# Antibody Fv edits against a Desulfoluna protein

The target is the Metanogen output domain-containing protein from Desulfoluna.

Target sequence (residues cited without a prefix): MESNDPSAWINTILSELSTSKSSDAAAAVENCGRACLKSSEGFEAIRALRASVAHKDDMDLLFDTYKAELYDNRPSLYKKEGAIYLEYADCACGMVTSGKVTHPFLCNCTIGYTRQIFETLFGRPVKVTLLKSILNGDNICLQEITVT

Starting Fv (heavy chain H: and light chain L:, each numbered sequentially): VH: EVKLHQSGAELVNPGASVKISCKAPGYSISLGHMEWVKQRPGHGLEWIGEIFNFMGSKNYNEKFKDKATFTADTSSNTAYMQLSSLTSDDSAVYYCAKKSFAYWGQGTTVTVSS VL: DIELTQSPSSMYASLGERVTITCKASQDISNYLNWFQQKPGKSPKTLIYHADKLQDGVPSRFSGSGSGQDYSLIISSLEFEDMGIYYCLQLQKPPFTFGGGTKLELK

Co-folded model of the target and the binder:
């Protein structure tokens, strides 16, 4: 083991989890992402934003308010054909940006993070599908979010 | 309304580093993007990059990726840009901006001595 | 990178005159364009965001129009305080880029 570098250990765990045929492995990594969101500064900001909106059953109003107030109306977050799309040009995770964690199964953590954002915003379950991933060799990360 | 307050002017030696601060009293610097811009005298403006601390993301203009480093301190509600390995080309006024450039800081003049 | 070309680079205009400044993008920027003013020795002041929306506190004589690649800033009746340099800025795609500026001087 490289001294005091957990990256090999993390990449090995992700590799082992990726060979599982059970959905439990992906869900466990997603729950890590949910926990990251809940520990972030933004969790309370999303809750406060939802509380500030008068019609909490209006999904379009909630999305538009989130995009305007917390996302600066960036075009990388948009609606198309009844779904929400979120693009990233760079991975947001510190483990990936340090260059040491490279296994694509880590993208389930990002999925969990995004699920927690929009479930907190909408107060309802969402489905997040990873359509493109930098760790899988694409030029961007692209997630599709649908309210269930 | 957001009021951005930047640190004061800097006179620095070539090869040194400088750290510019940007405060947004009453407004979280972690929510939304903090933008950084360079303006040289008599020239236009150049986007250096941005930090979206809530999302853990930093986007650098390729021209500045080896020059600028963005950080944020949530306890002091302050964003920072550090400029390294300074040369005369780095002499400029530097701005922070918030809410998609709706609000601009007052600017920080950096002068790299000859 | 998305290039922004402003026209004219400088101009003289009289009080009360209608002034139009243009900004052409090298590709479609879908109204992700801001206009701002900068006076000598001052920080920029945003006038228009998202191509045609007036920033709070900005006089109504300022307006924006356009779509796709072609955008305009309009001052309906020029006032003395409107002297300065005007810039466009695209926010469609990083790196965000600025026009070269238009210096507006009073006759």
């Amino acid at each position: 083991m490289e001294s005091n570098d957990p990256s090999a250990w993390i990449n090995t765990i992700l590799s082992e989890l990726s060979t599982s045929k059970s959905s439990d492995a992906a869900a466990a990594v997603e729950n890590c992402g949910r926990a990251c969101l809940k520990s972030s500064e933004g969790f309370e900001a999303i809750r406060a934003l939802r509380a500030s909106v008068a019609h909490k059953d209006d999904m379009d109003l909630l999305f538009d308010t989130y995009k305007a107030e917390l996302y600066d109306n960036r075009p990388s977050l948009y609606k198309k054909e009844g779904a929400i799309y979120l693009e990233y040009a760079d991975c947001a995770c510190g483990m990936v940006t340090s260059g040491k964690v490279t296994h694509p199964f880590l993208c389930n953590c990002t999925i969990g993070y995004t699920r927690q954002i929009f479930e907190t915003l909408f107060g309802r379950p969402v489905k997040v599908t990873l359509l493109k991933s930098i760790l899988n060799g694409d030029n961007i990360c692209l997630q599709e979010i649908t309210v269930t | 309304e957001v009021k951005l307050h930047q640190s004061g002017a800097e006179l620095v030696n070539p090869g040194a580093s400088v750290k510019i601060s940007c405060k947004a009293p009453g407004y979280s610097i972690s929510l939304g993007h903090m933008e950084w811009v360079k303006q040289r005298p008599g020239h236009g403006l150049e986007w250096i990059g941005e930090i979206f601390n809530f999302m853990g993301s930093k986007n650098y203009n390729e021209k500045f990726k080896d020059k600028a480093t963005f950080t944020a301190d949530t306890s002091s509600n302050t964003a920072y840009m550090q400029l390294s390995s300074l040369t005369s080309d780095d002499s400029a006024v530097y701005y922070c901006a918030k809410k998609s450039f709706a609000y601009w800081g007052q600017g920080t003049t950096v002068t790299v001595s000859s | 990178d998305i290039e922004l070309t402003q026209s004219p680079s400088s101009m003289y205009a009289s009080l009360g005159e209608r002034v139009t400044i243009t900004c052409k993008a090298s590709q479609d920027i879908s109204n992700y364009l801001n206009w701002f003013q900068q006076k000598p020795g001052k920080s920029p002041k945003t006038l228009i965001y998202h191509a045609d929306k007036l920033q709070d506190g900005v006089p109504s004589r300022f307006s924006g129009s356009g779509s796709g690649q072609d955008y305009s800033l309009i001052i309906s009746s020029l006032e003395f305080e409107d002297m300065g340099i005007y810039y466009c800025l695209q926010l469609q795609k990083p790196p965000f880029t600025f026009g070269g500026g238009t210096k507006l001087e009073l006759k």

All structures here are computed models, and the binding outcomes drawn from them are predictions, not measurements.

## H:S30T, H:E50R, H:G56W and L:Y32N

This variant is expected to hurt binding relative to the starting design. H:E50 forms a salt bridge with target R74, and arginine replaces that attraction with two neighboring positive charges, a likely cause of the setback. L:N32 also gives up most of the tyrosine's contact with P75. H:T30 keeps the hydrogen bond to E41 and H:W56 adds packing against C36, A92 and C93, but these do not compensate.

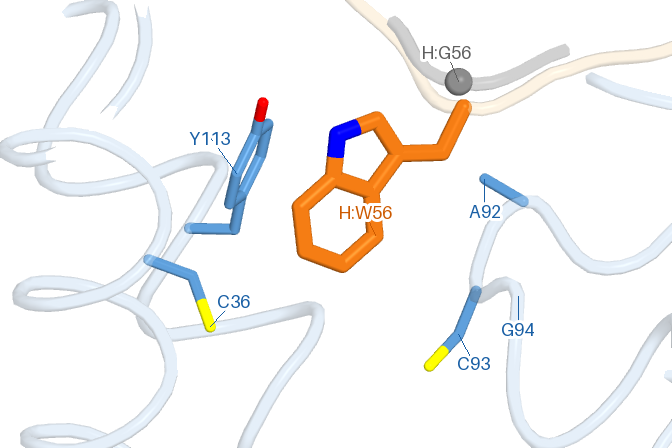
H:G56W near C36, A92 and C93, with the old side chain gray, the new one orange and target residues blue. Here and below, any dashes link polar atoms that lie close in one sampled model; the text follows the consensus of the predictions, so the two can differ.

## H:S100Y and L:F96Y

The two tyrosines are expected to hurt considerably. In CDR-H3, H:Y100 lies against R74, which serine only grazed, while L:Y96 in CDR-L3 trades packing against R74 for a hydrogen bond. These contacts do not explain so large a setback, although crowding around the arginine is possible.

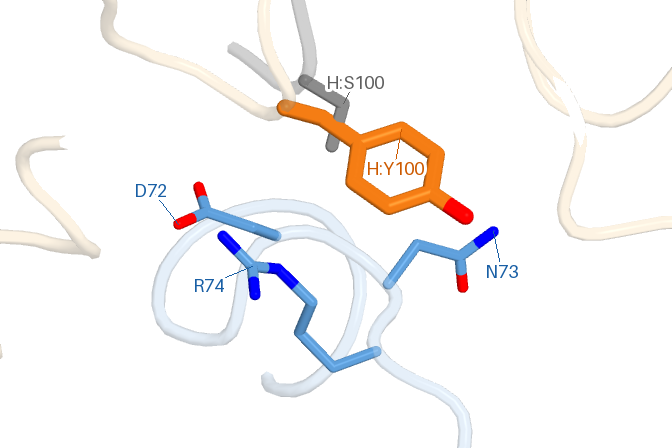
H:S100Y beside target D72, N73 and R74.

## H:S30K, L:Q92W and L:P94L

Together these edits are expected to help, and the variant becomes the best design so far. L:W92 rests against P75, which glutamine scarcely reached; a broad aromatic face suits a proline ring. H:K30 packs against E41 in place of serine's hydrogen bond, and position L:94 still has no steady contact.

Elsewhere, L:Y32 gains a hydrogen bond to the N73 backbone, and H:F54 exchanges contacts with L37 and Y113 for I46 and Y66. No single edit can be credited.

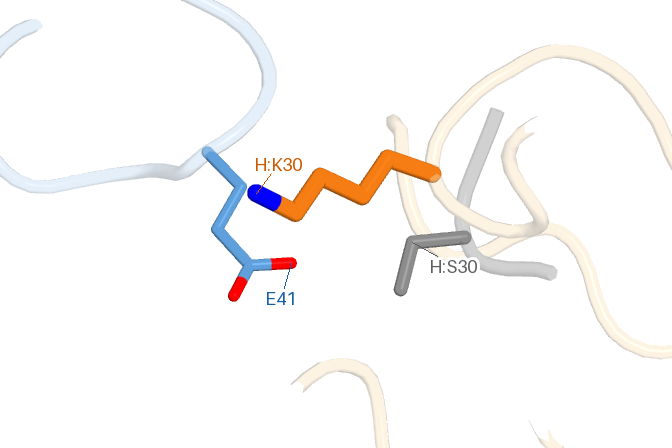
H:S30K beside target E41.

## H:M55E, H:S57L and L:Y32W

Predicted binding stays about level with the best design so far, and the edits are not kept. H:M55 packs against Y88 and Y113, whereas glutamate packs against and hydrogen-bonds to Y71 and Y88. H:L57 adds nonpolar contact with Y88 and A92. L:W32 covers N73 and P75 but loses the bond to the N73 backbone, so gains and losses may cancel.

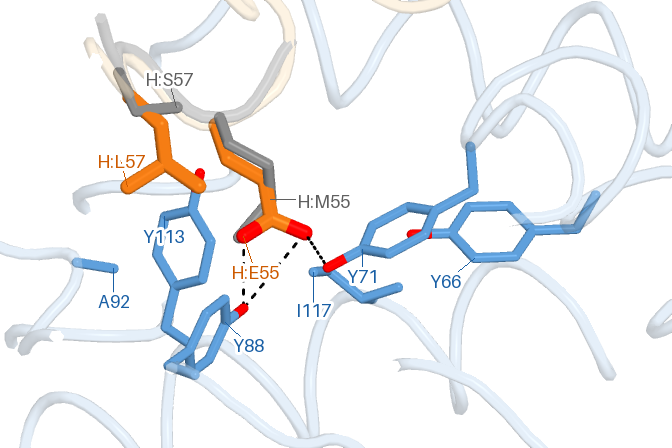
H:M55E and H:S57L among target Y71, Y88, A92 and Y113.

## H:E50P and H:F54I

This CDR-H2 pair is expected to hurt badly. Proline removes the salt bridge to R74 and may strain the local backbone. H:I54 meets the same residues as phenylalanine (G42, I46, Y66 and L70), while H:F52 loses its packing against Y71. The missing charge pair is a plausible cause, though the smaller side chain at H:54 may contribute.

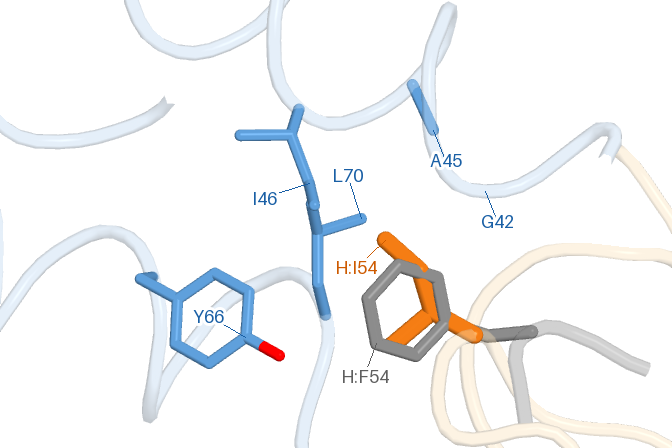
H:F54I among target G42, I46, Y66 and L70.

## H:K99Y, H:S100Y, L:Y32H and L:F96E

These four edits are expected to hurt severely. They remove the side chains behind the H:K99 salt bridge to E69, the H:S100 and L:Y32 hydrogen bonds to the backbones of D72 and N73, and the L:F96 packing against R74. The variant cannot be placed reliably on the target, so its new contacts are unknown.

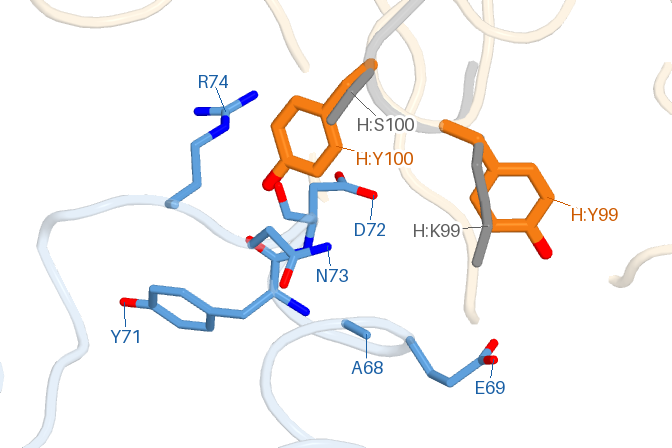
H:K99Y and H:S100Y overlaid on the earlier design's pose, near target E69, D72 and R74.

## L:Y32H and L:L91F

The light-chain pair is expected to hurt. L:Y32 hydrogen-bonds to the N73 backbone and rests against P75, but the shorter histidine only brushes both. L:F91 makes as little contact with P75 as leucine did. Lost reach at L:32 may outweigh new heavy-chain contacts with E41, Y113 and I117.

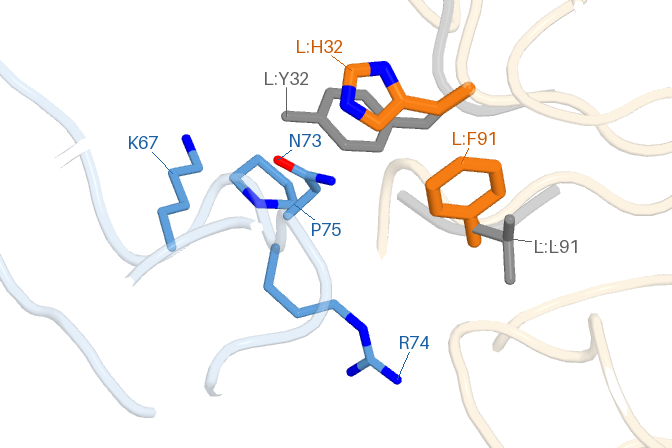
L:Y32H and L:L91F near target N73, R74 and P75.

## H:K30L, H:L31M, H:G32E and H:H33D

Rewriting this stretch of CDR-H1 is expected to hurt greatly. The original residues pack against E41, A45 and L70, and H:H33 hydrogen-bonds to D72 and R74. Two added acids near target E69 and D72 could be repelled, but no dependable model of the complex emerges to support that inference.

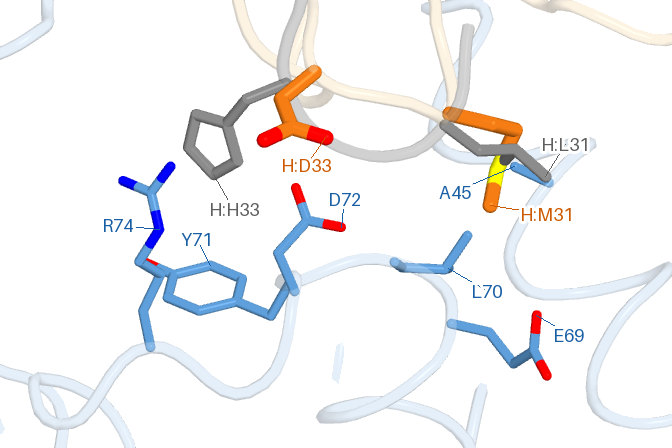
H:H33D and H:L31M superimposed on the earlier design's pose, near target A45, L70, D72 and R74.

## H:G32Y, H:E35Y, L:Y32M and L:W92E

This variant is expected to make little difference and is not carried forward. H:Y32 picks up packing against L70 as H:L31 loses it. H:Y35 replaces a salt bridge to R74 with a hydrogen bond to D72, while H:H33 loses its bonds to D72. Both light-chain edits give up packing against P75. The contacts do not readily explain the even result, but it suggests that these interactions can be traded for others.

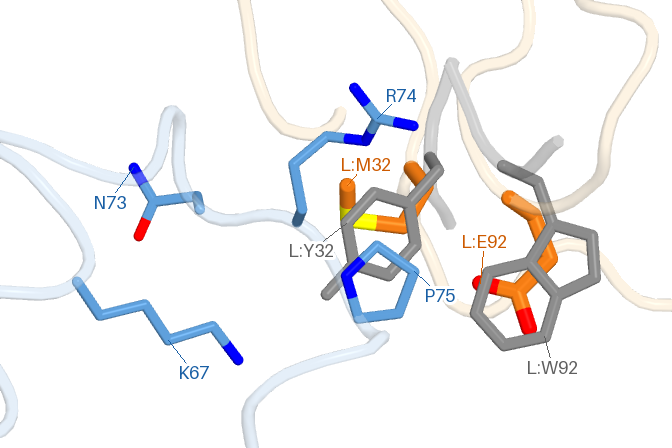
L:Y32M and L:W92E near target N73 and P75.

## H:L31F, H:G56Y and L:Y32H

In combination, these edits are expected to hurt. H:F31 adds G42 to leucine's contacts with A45 and L70, and H:Y56 packs against A92 and Y113. However, L:H32 has no steady contact, and H:S100 loses its bond to the D72 backbone. Added bulk apparently fails to repay the contacts lost along the target's D72–P75 loop.

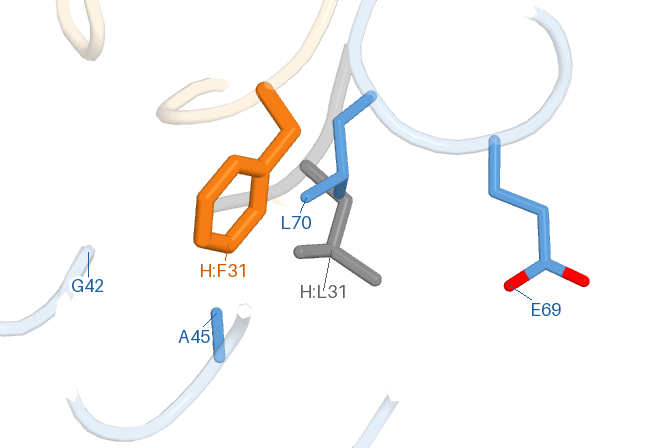
H:L31F beside target G42, A45 and L70.

## H:H33F and H:M55D

This pair is expected to help, and both edits join the best design so far. H:F33 gives up histidine's side-chain hydrogen bonds to D72 and R74, keeps its backbone bond to D72, and packs across Y71, D72 and R74. A nonpolar ring can suit such a site because even charged side chains offer carbon surface.

H:D55 replaces methionine's packing with a hydrogen bond to Y113, so either edit could supply the gain. It comes despite H:E35 now lying near the like-charged D72 and L:Y32 losing its bond to N73.

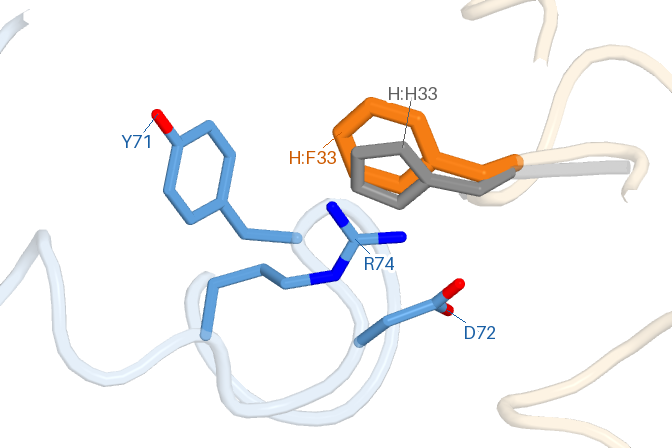
H:H33F beside target Y71, D72 and R74.

## H:S28N, H:K30L, H:N53S and H:S100A

These edits are expected to help, and all four are carried forward. H:L30 keeps packing against E41 but forfeits the salt bridge that lysine makes in the preceding design. H:A100 loses serine's bond to the D72 backbone, and neither H:N28 nor H:S53 has a steady contact.

Elsewhere, H:G32 gains a backbone hydrogen bond with L70 and H:F54 gains packing against it, while H:F54 and H:D55 lose hydrogen bonds. Better seating around L70 may be responsible, since the edited residues' own contacts do not explain the gain.

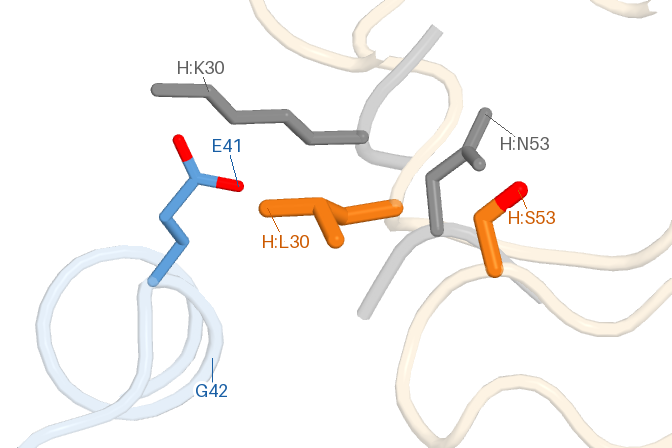
H:K30L and H:N53S near target E41 and G42.

## H:F33K and H:F52D

Replacing these two rings with charged side chains is expected to hurt. H:K33 retains the backbone bond to D72 but loses packing against Y71 and D72 and brings a positive charge near R74. H:D52 only skims L70, where phenylalanine covered L70 and Y71. Repulsion and lost nonpolar contact probably both contribute.

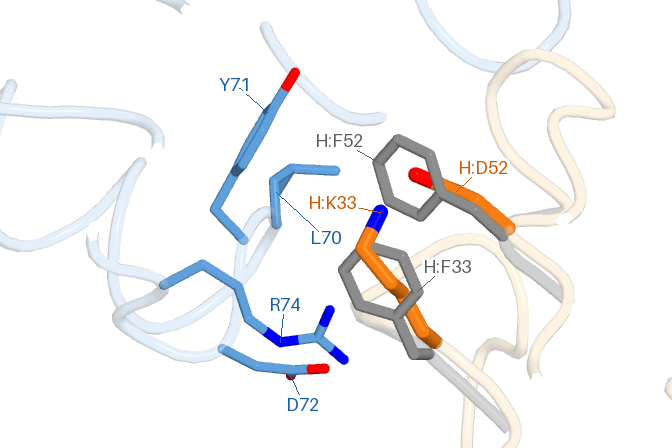
H:F33K and H:F52D near target L70, Y71, D72 and R74.

## H:F33N, H:E35Q, H:E50N and H:F54V

The variant is expected to hurt binding substantially. Neutral amides replace both glutamates that pair with R74. Also gone are the H:F33 ring and the H:F54 ring that lies among L37, G42, I46, L70 and I117. Losing charge pairing and packing together is a likely explanation, although the modeled placement is too uncertain to show new contacts.

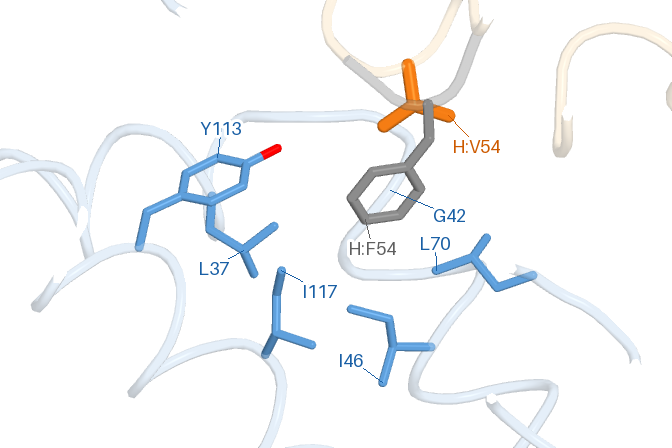
H:F54V overlaid on the earlier design's pose, among target L37, I46, L70 and I117.

## H:F33D, H:E50V, H:F52L and L:Y32F

This set is also expected to hurt greatly. It removes two rings that pack against Y71, the H:E50 salt bridge to R74, and the L:Y32 hydroxyl near N73. Aspartate at H:33 might additionally repel D72. With no trustworthy bound arrangement, these remain inferences from the old contacts.

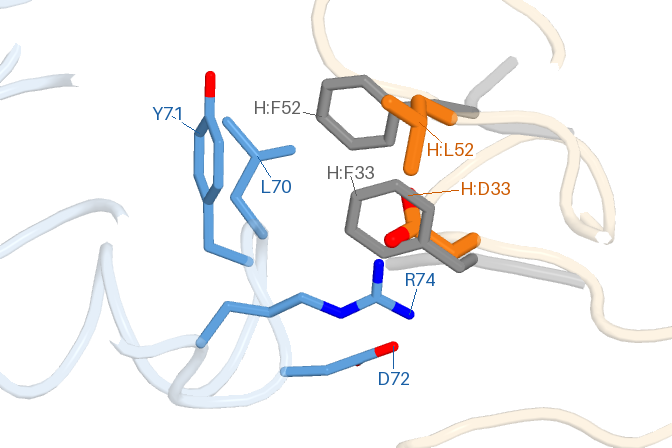
H:F33D and H:F52L placed on the earlier design's pose, near target L70, Y71, D72 and R74.

## H:L31I, H:G32F, H:F52A and H:D55V

Together, the edits are expected to hurt by a wide margin. H:A52 loses the packing against L70 and Y71. H:F32 lies against L70 but lacks glycine's backbone hydrogen bonds with E69 and L70, and neighboring H:F33 loses its bond to D72. H:I31 contacts A45 instead of L70, while H:V55 remains peripheral. The missing H:52 ring and disrupted backbone pairing are plausible causes.

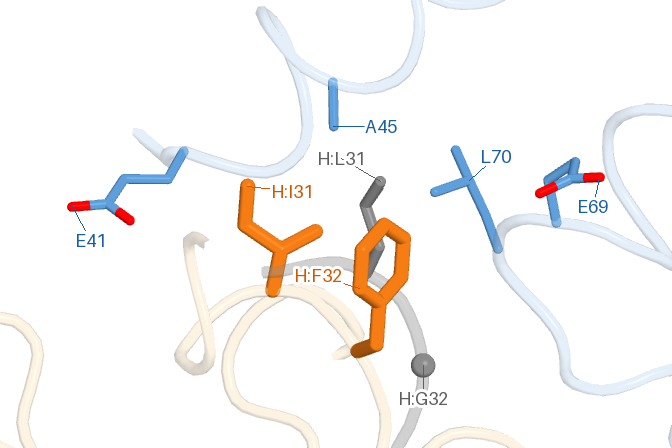
H:L31I and H:G32F near target A45, E69 and L70, with the old binder overlaid on the new pose.

## H:F52Y and H:F54Y

Adding a hydroxyl to each ring is expected to hurt. H:Y52 keeps its packing and gains a hydrogen bond to the L70 backbone, while H:G32 loses its own bond there. H:Y54 hydrogen-bonds to Y66 and the G42 backbone but no longer packs against L37, L70 or I117. The new polar contacts appear to displace more useful ones.

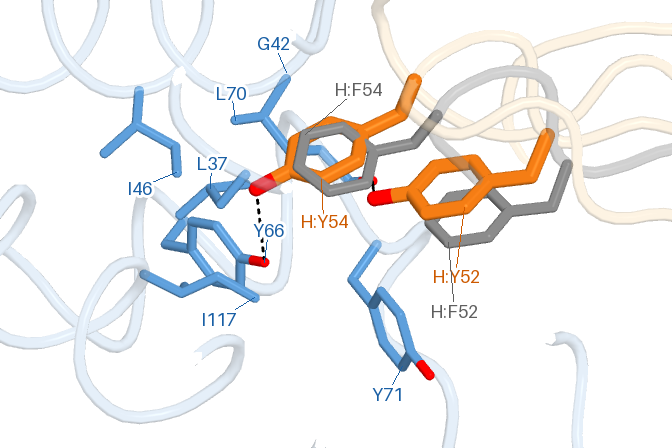
H:F54Y and H:F52Y among target G42, I46, Y66, L70 and Y71.

## The final design and what the target favors

The best design overall carries H:S28N, H:S30L, H:H33F, H:N53S, H:M55D, H:S100A, L:Q92W and L:P94L. It is predicted to bind far better than the starting design, and its interface is modeled with confidence.

Final sequence: VH: EVKLHQSGAELVNPGASVKISCKAPGYNILLGFMEWVKQRPGHGLEWIGEIFSFDGSKNYNEKFKDKATFTADTSSNTAYMQLSSLTSDDSAVYYCAKKAFAYWGQGTTVTVSS VL: DIELTQSPSSMYASLGERVTITCKASQDISNYLNWFQQKPGKSPKTLIYHADKLQDGVPSRFSGSGSGQDYSLIISSLEFEDMGIYYCLQLWKLPFTFGGGTKLELK

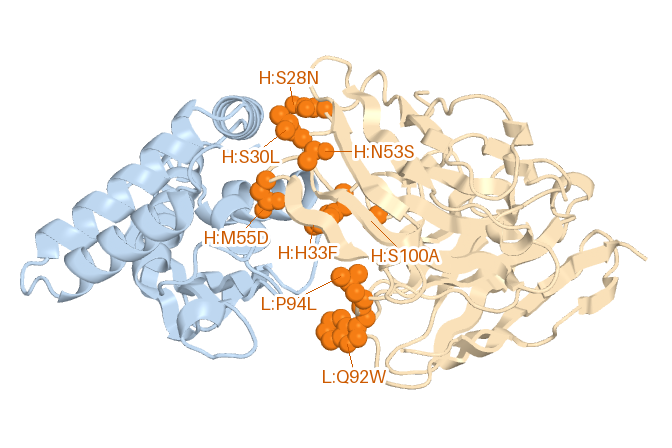
The final complex, with the target pale blue, the binder pale orange and side chains that differ from the start as orange spheres.

The predictions favor a binder that holds the target's E69–P75 stretch and covers the adjacent nonpolar helical surface. Because every variant combines edits, the preferences at single positions are inferred.

Phenylalanine is favored at H:33 against Y71, D72 and R74, at H:52 against L70 and Y71, and at H:54 among L37, G42, I46, L70 and I117. Leucines at H:30 and H:31 pack against E41 and L70, and glycine at H:32 pairs with the backbone of E69 and L70. For charge pairing, the models favor glutamate at H:50 opposite R74 and lysine at H:99 opposite E69. H:E35 also pairs with R74 but appears more replaceable. On the light chain, L:F96 lies against R74, and L:Y32 and L:W92 cover P75, although one variant replaces those two at no net cost.

The predictions argue against positive charge near R74, loss of the H:50 acid, smaller or more polar replacements for the three heavy-chain phenylalanines, tyrosine at H:100 and histidine at L:32. Extra bulk or hydrogen bonds are not expected to help when they displace the central packing and backbone pairing.